The target is the anti-sigma F factor antagonist from Eubacteriales, with the sequence: MDIATKTVNRNLIVNITGDIDHHSSDEIRNKIDKDIKRNNIKNIIFDFSNVSFMDSSGIGVIIGRYKLVEKQGGQVIACCIDGNIKRIFDVSGLSSILKTYKSCALALEALGGK

The starting binder is a nanobody, numbered sequentially along its chain: QVQLVESGGALVQPGGSLRLSCAASGFEDSEYIYRWYRQAPGKEREWVAGMITFIGSTSYEDSVKGRFTISRDDARNTVYLQMNSLKPEDTAVYYCNVIDDGSYWGQGTQVTVSS

Predicted starting complex, target first:
Amino acid sequence: MDIATKTVNRNLIVNITGDIDHHSSDEIRNKIDKDIKRNNIKNIIFDFSNVSFMDSSGIGVIIGRYKLVEKQGGQVIACCIDGNIKRIFDVSGLSSILKTYKSCALALEALGGK
Amino acid sequence: QVQLVESGGALVQPGGSLRLSCAASGFEDSEYIYRWYRQAPGKEREWVAGMITFIGSTSYEDSVKGRFTISRDDARNTVYLQMNSLKPEDTAVYYCNVIDDGSYWGQGTQVTVSS
């Protein structure tokens, strides 16, 4: 599992390669939380284009970040949801919580990051 | 310390009803995703129902829609699964799952619907 982040204004784009599960969730959580503080992040965009699998531990990481930024008036957005990850989103209820977009460019546009 | 304990599993006849309980302790607030899963012998664990408390939504797997209802008692910090019109194919161990920042599972409770 590899995690890369990029800051665009107050938007943190998170690209995860591999599995989001109980083995990787702590590393992902810690990286994102540090970046939120260091860069005064308002919104988080999760890029799922390279995510192979996600379990309930991964769902917890996303929900925890959703609650964190919502308290500060921000939102969590998901992009590049396809295949098995889409089914996980639908079954877990993440589809009801997060706005989703086909690409990170569309997600940034929706946040007014043009 | 977070703990989940399921209860209410029993042997029932087809067409019968059961209410499962999931008692949750050690949580700091009431804003969670609650899910019920089940696992039949020789099969993979499957999602049955979910509740997202902080947006007030519930959802169900197609085969249980209209028969099963997920609900919560905030005063007791307990989640329920009301199962009506039970069928033999509902036979499984039922698991409670709670997601906040982490993910927590109970030990399961056995439901058997005799054919």

All structures and binding outcomes described here are computer predictions, and none has been measured.

With binder Ile33 changed to Leu, the complex is predicted to weaken relative to the starting design, which serves as the baseline. Ile33, in CDR1, rests against Ile63 on a target helix. Leucine is equally large and hydrophobic but branches farther from the backbone. The mutant cannot be placed reliably on the target, so contacts do not explain the loss.

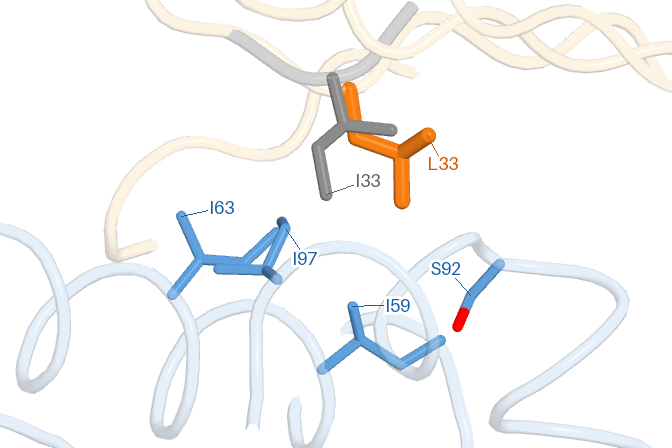
Ile33 to Leu near target Ile59, Ile63, Ser92 and Ile97, with the old side chain gray, the new one orange and target residues blue. Each close-up shows one of several predicted models, with close polar atoms joined by dashes; the discussion ignores those that don't recur across predictions.

Changing Asp101 to Thr in CDR3 brings a predicted decline in binding. Asp101 forms salt bridges with target Arg29 and Arg65, makes a backbone hydrogen bond to Arg29, and lies against Arg29 and Gly64. The mutant's position on the target is uncertain, but neutral threonine cannot form salt bridges, which suggests that this basic patch favors a negative charge.

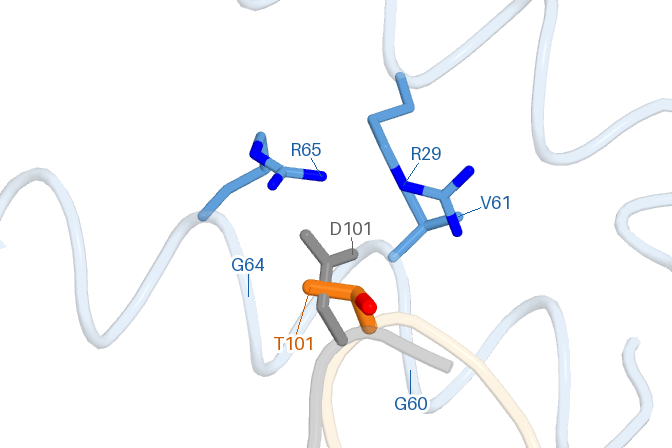
Asp101 to Thr, laid onto the earlier design's pose, near target Arg29, Gly64 and Arg65.

The mutant combining Ile55 to Trp with Ser103 to Ala is predicted to bind less tightly than the baseline. Ile55 in CDR2 contacts target Ser96, while Ser103 in CDR3 hydrogen-bonds to target Ser56. No dependable binding arrangement emerges. Tryptophan may be too bulky and alanine lacks the hydroxyl, but the two effects cannot be separated.

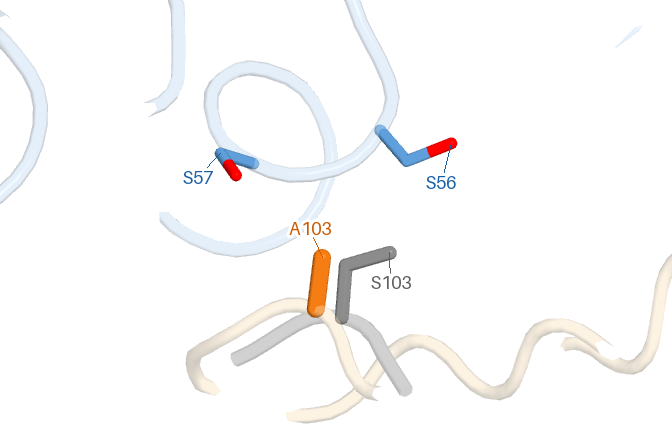
Ser103 to Ala beside target Ser56 and Ser57.

Owing to a change of Phe54 to Trp in CDR2, the modelled complex strengthens. Phe54 lies against target Tyr66 and Ile97, and tryptophan keeps these contacts while also reaching Ile63. The larger ring probably covers more of this hydrophobic surface. Trp54 enters the baseline.

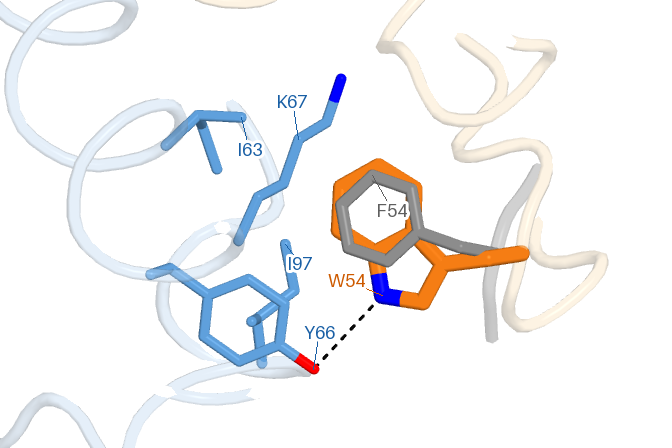
Phe54 to Trp among target Ile63, Tyr66, Lys67 and Ile97.

Ser57 in the binder's CDR2 is changed to Phe, and the predicted outcome is an improvement. The serine has no consistent contact, whereas phenylalanine settles against Gly93 in a target loop. Glycine has no side chain, so it plausibly lets a flat ring approach the backbone. Binder Ser59 also gains a hydrogen bond to the backbone of target Val91, although Trp54 loses contact with Tyr66. Phe57 is carried forward.

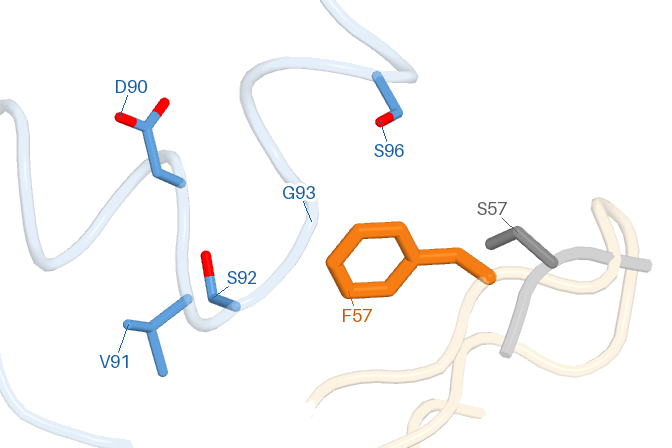
Binder Ser57 to Phe near target Val91, Ser92, Gly93 and Ser96.

The Ile33 to Leu mutant, now made with Trp54 and Phe57 present, is expected to bind about as well as the baseline. Leucine meets target Ile63 just as isoleucine does. The contrast with the first mutant suggests that tolerance for this change depends on the rest of the interface. Ile33 stays in the baseline.

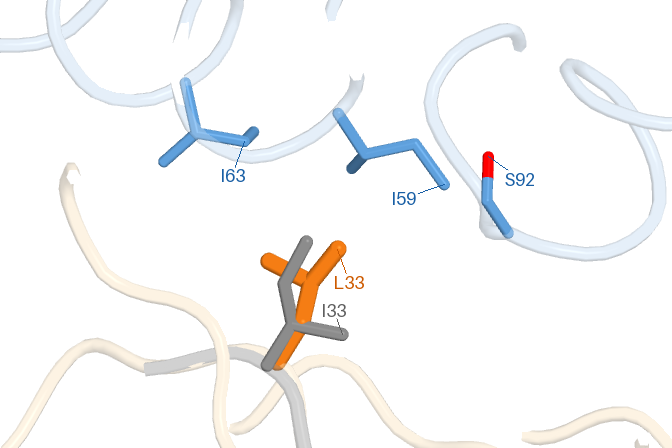
Ile33 to Leu near target Ile59, Ile63 and Ser92.

With Ile33 changed to Phe and Phe57 to Leu, the complex is predicted to weaken greatly. The original residues contact target Ile63 and Gly93, respectively, and the mutant has no reliable placement. A rigid ring may crowd position 33, or leucine may cover the loop poorly, but neither change is tested alone.

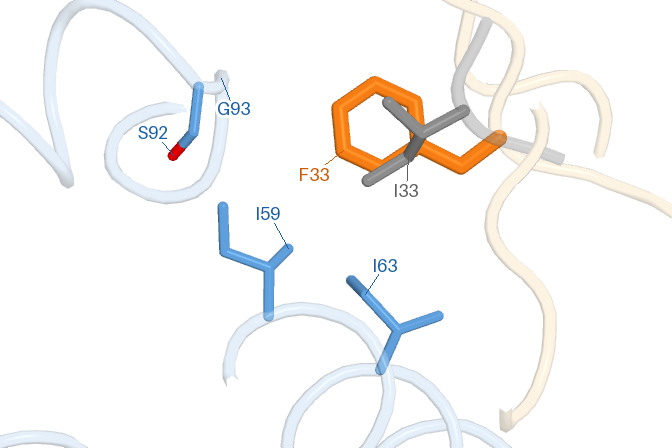
Ile33 to Phe near target Ile59, Ile63, Ser92 and Gly93.

Changing Trp54 to Leu together with Phe57 to Lys gives a steep decline in predicted binding. In the baseline, Trp54 lies against target Ile63, Lys67 and Ile97, whereas Leu54 meets Tyr66 and Ile97. Lys57 gives up Gly93 and only grazes Ser96, and binder Ser59 loses its hydrogen bond to Val91. A new salt bridge between binder Asp29 and target Lys67 evidently does not compensate. Reduced aromatic coverage is a plausible cause, though its division between the two sites is unknown.

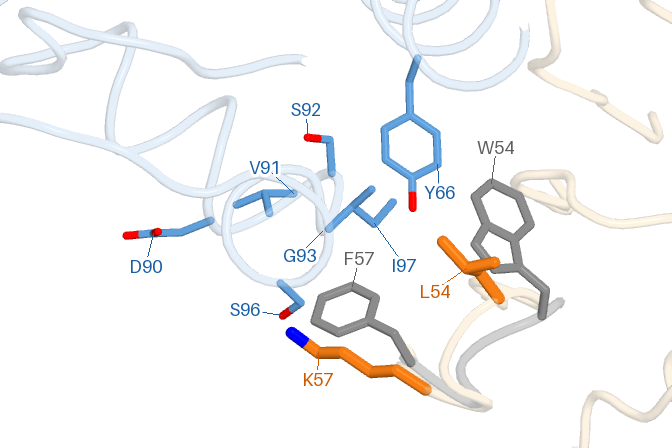
Trp54 to Leu and Phe57 to Lys near target Tyr66, Gly93, Ser96 and Ile97.

The mutant carrying Ser30 to Tyr and Trp54 to Ser is predicted to bind more weakly than the baseline. In CDR1, Tyr30 hydrogen-bonds to target Glu70, where serine had no lasting contact. Ser54, however, keeps none of the tryptophan's contacts with Ile63, Lys67 and Ile97. The lost packing probably outweighs the new hydrogen bond, although the pairing leaves this unproven.

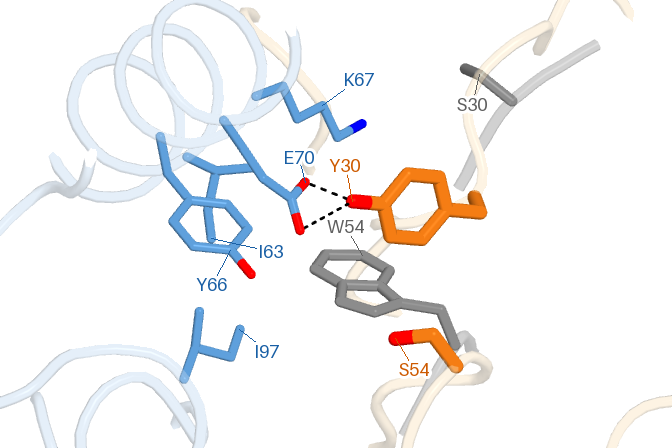
Ser30 to Tyr and Trp54 to Ser near target Ile63, Lys67, Glu70 and Ile97.

Owing to a change of Glu31 to Pro in CDR1, the computed complex weakens sharply. Glu31 makes a backbone hydrogen bond to target Lys67, while proline holds no stable contact. Binder Tyr32 now meets Ile63 and Lys67, but framework Trp47 loses target Val91, Ile52 loses Ile97 and Phe57 loses Gly93. Proline restricts the backbone and lacks an amide hydrogen, and these scattered losses suggest that it shifts how the whole binder sits.

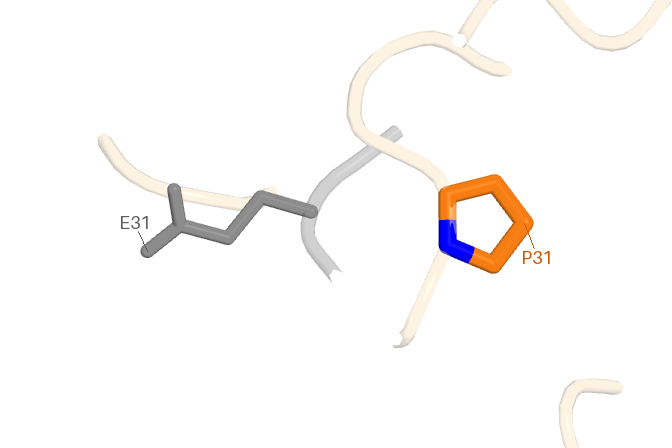
Glu31 to Pro, with the old binder laid onto the new pose and no target residue close enough to be drawn.

Glu31 is changed to Arg and Gly102 to Tyr, and predicted binding improves. Arg31 retains the backbone hydrogen bond to target Lys67, lies against that residue and forms a salt bridge with Glu70, whose charge complements arginine. In CDR3, Tyr102 rests against target Arg29, which glycine only brushes, and aromatic rings generally pair well with arginine. Binder Asp29 also gains a salt bridge with Lys67. Either change could account for the gain, and both join the baseline.

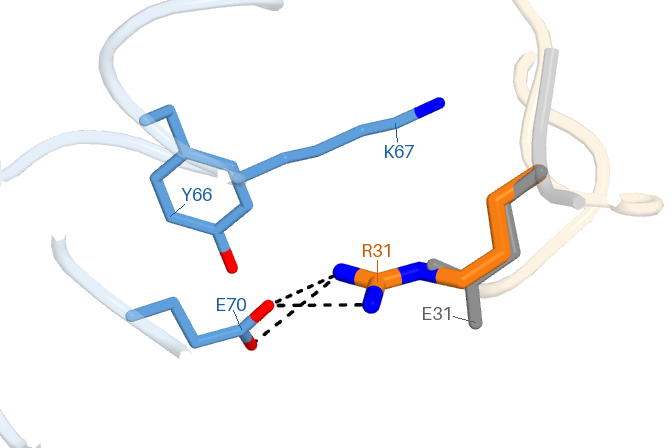
Glu31 to Arg near target Tyr66, Lys67 and Glu70.

The mutant pairing Phe57 to Leu with Asp100 to Tyr is expected to bind far less tightly than the baseline. Phe57 by now covers target Ser92 and Gly93, while Asp100 in CDR3 sits at the fringe of Gly60, Ile63, Gly64 and Lys67. The mutant's placement is unresolved. Tyrosine may not fit so close to the helix, but Leu57 also appears in an earlier, much weaker prediction and could be responsible.

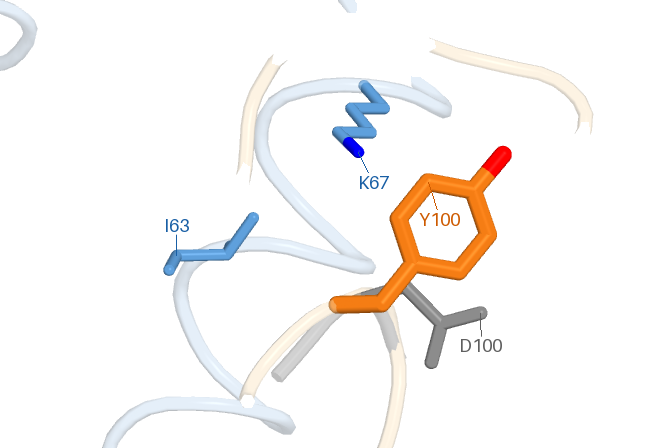
Asp100 to Tyr near target Ile63 and Lys67.

With Tyr32 changed to Pro and Ile33 to Leu, the complex is predicted to strengthen. Tyr32 has no persistent contact, Pro32 only skims target Lys67, and Leu33 preserves the contact with Ile63. Binder Asp29 now also nestles against Lys67. These small differences do not clearly explain the gain. Proline may steady CDR1, given that Leu33 alone brings no benefit in earlier baselines, but it is not tested separately. Both changes are kept.

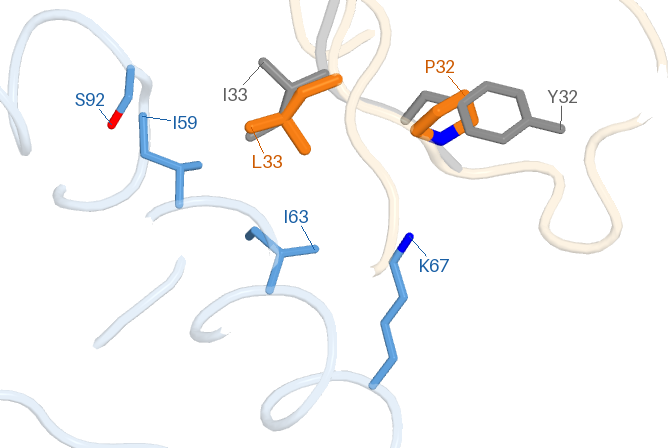
Tyr32 to Pro and Ile33 to Leu near target Ile59, Ile63, Lys67 and Ser92.

Changing Phe57 to Asn produces a large drop in predicted binding. The ring spans target Val91, Ser92 and Gly93, and asparagine exchanges this coverage for a hydrogen bond to Ser96. Trp54 regains contacts with Ile63 and Lys67 that had lapsed in the baseline, without offsetting the loss. This single change isolates the value of Phe57 and suggests that broad packing matters more here than a polar bond.

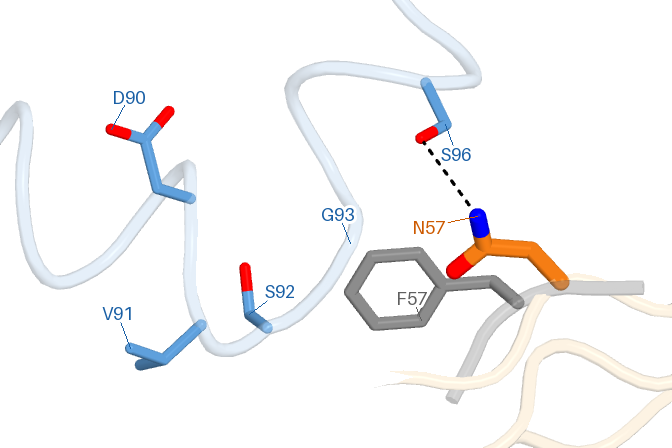
Phe57 to Asn near target Val91, Ser92, Gly93 and Ser96.

The Leu33 to Arg mutant is expected to bind much more weakly than the baseline. Leu33 sits against target Ile63, and with arginine no trustworthy arrangement is found. The probable cause is a long, charged side chain in largely hydrophobic surroundings.

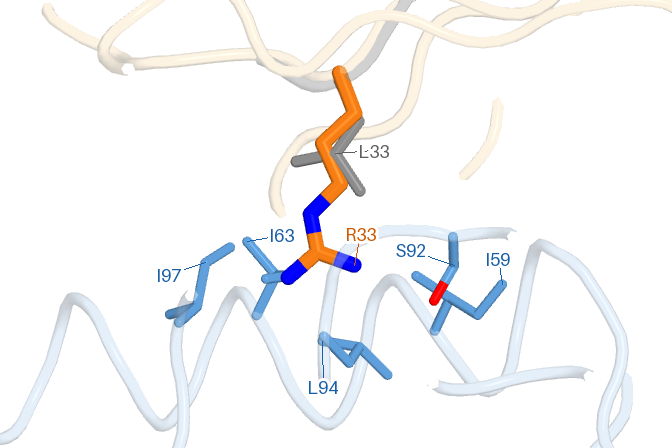
Leu33 to Arg, laid onto the earlier design's pose, near target Ile59, Ile63, Leu94 and Ile97.

Owing to a change of Leu33 to Trp, the modelled complex weakens. Tryptophan extends beyond target Ile63 to Ile59, Ser92, Gly93, Leu94 and Ile97, but binder Ile55 loses its contact with Ser96. The bulky ring may wedge CDR2 away from the target, so wider contact need not mean a better fit. Leu33 is retained.

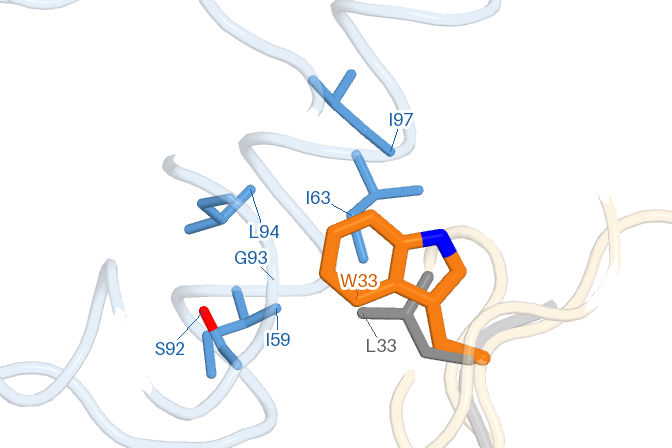
Leu33 to Trp among target Ile59, Ile63, Ser92, Gly93, Leu94 and Ile97.

The best design carries Arg31, Pro32, Leu33, Trp54, Phe57 and Tyr102. It has a confidently modelled interface and is predicted to bind far better than the starting nanobody. Its sequence is: QVQLVESGGALVQPGGSLRLSCAASGFEDSRPLYRWYRQAPGKEREWVAGMITWIGFTSYEDSVKGRFTISRDDARNTVYLQMNSLKPEDTAVYYCNVIDDYSYWGQGTQVTVSS

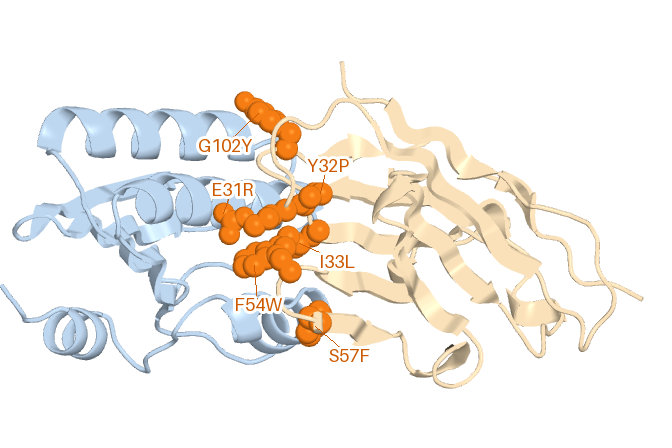
The whole final complex, with the target pale blue, the binder pale orange and side chains that differ from the start as orange spheres.

For this target, the predictions favor hydrophobic coverage of Ile63 and the stretch from Val91 to Ile97, flanked by matched charges. On the binder, position 57 is best served by phenylalanine over the Gly93 loop, and position 33 by a medium aliphatic side chain against Ile63. Tryptophan is preferred at 54, although it is not among the final design's steady contacts. Binder Trp47, Ile52, Ile55 and the Ser59 hydrogen bond complete this region.

At the edges, the favored design pairs binder Asp101 with target Arg29 and Arg65, and sets Tyr102 against that same Arg29. Binder Asp29 and Arg31 engage target Lys67 and Glu70, respectively, with Pro32 alongside. Binder Ile99 and Ser103 meet target Ser56 through packing and a hydrogen bond, and Ile99 also contacts Ile59. The predictions argue against proline at 31, charged or bulky residues at 33, and replacing Phe57 or the acid at 101 with a small, neutral polar side chain. Paired changes also suggest avoiding smaller residues at 54 and leucine or lysine at 57.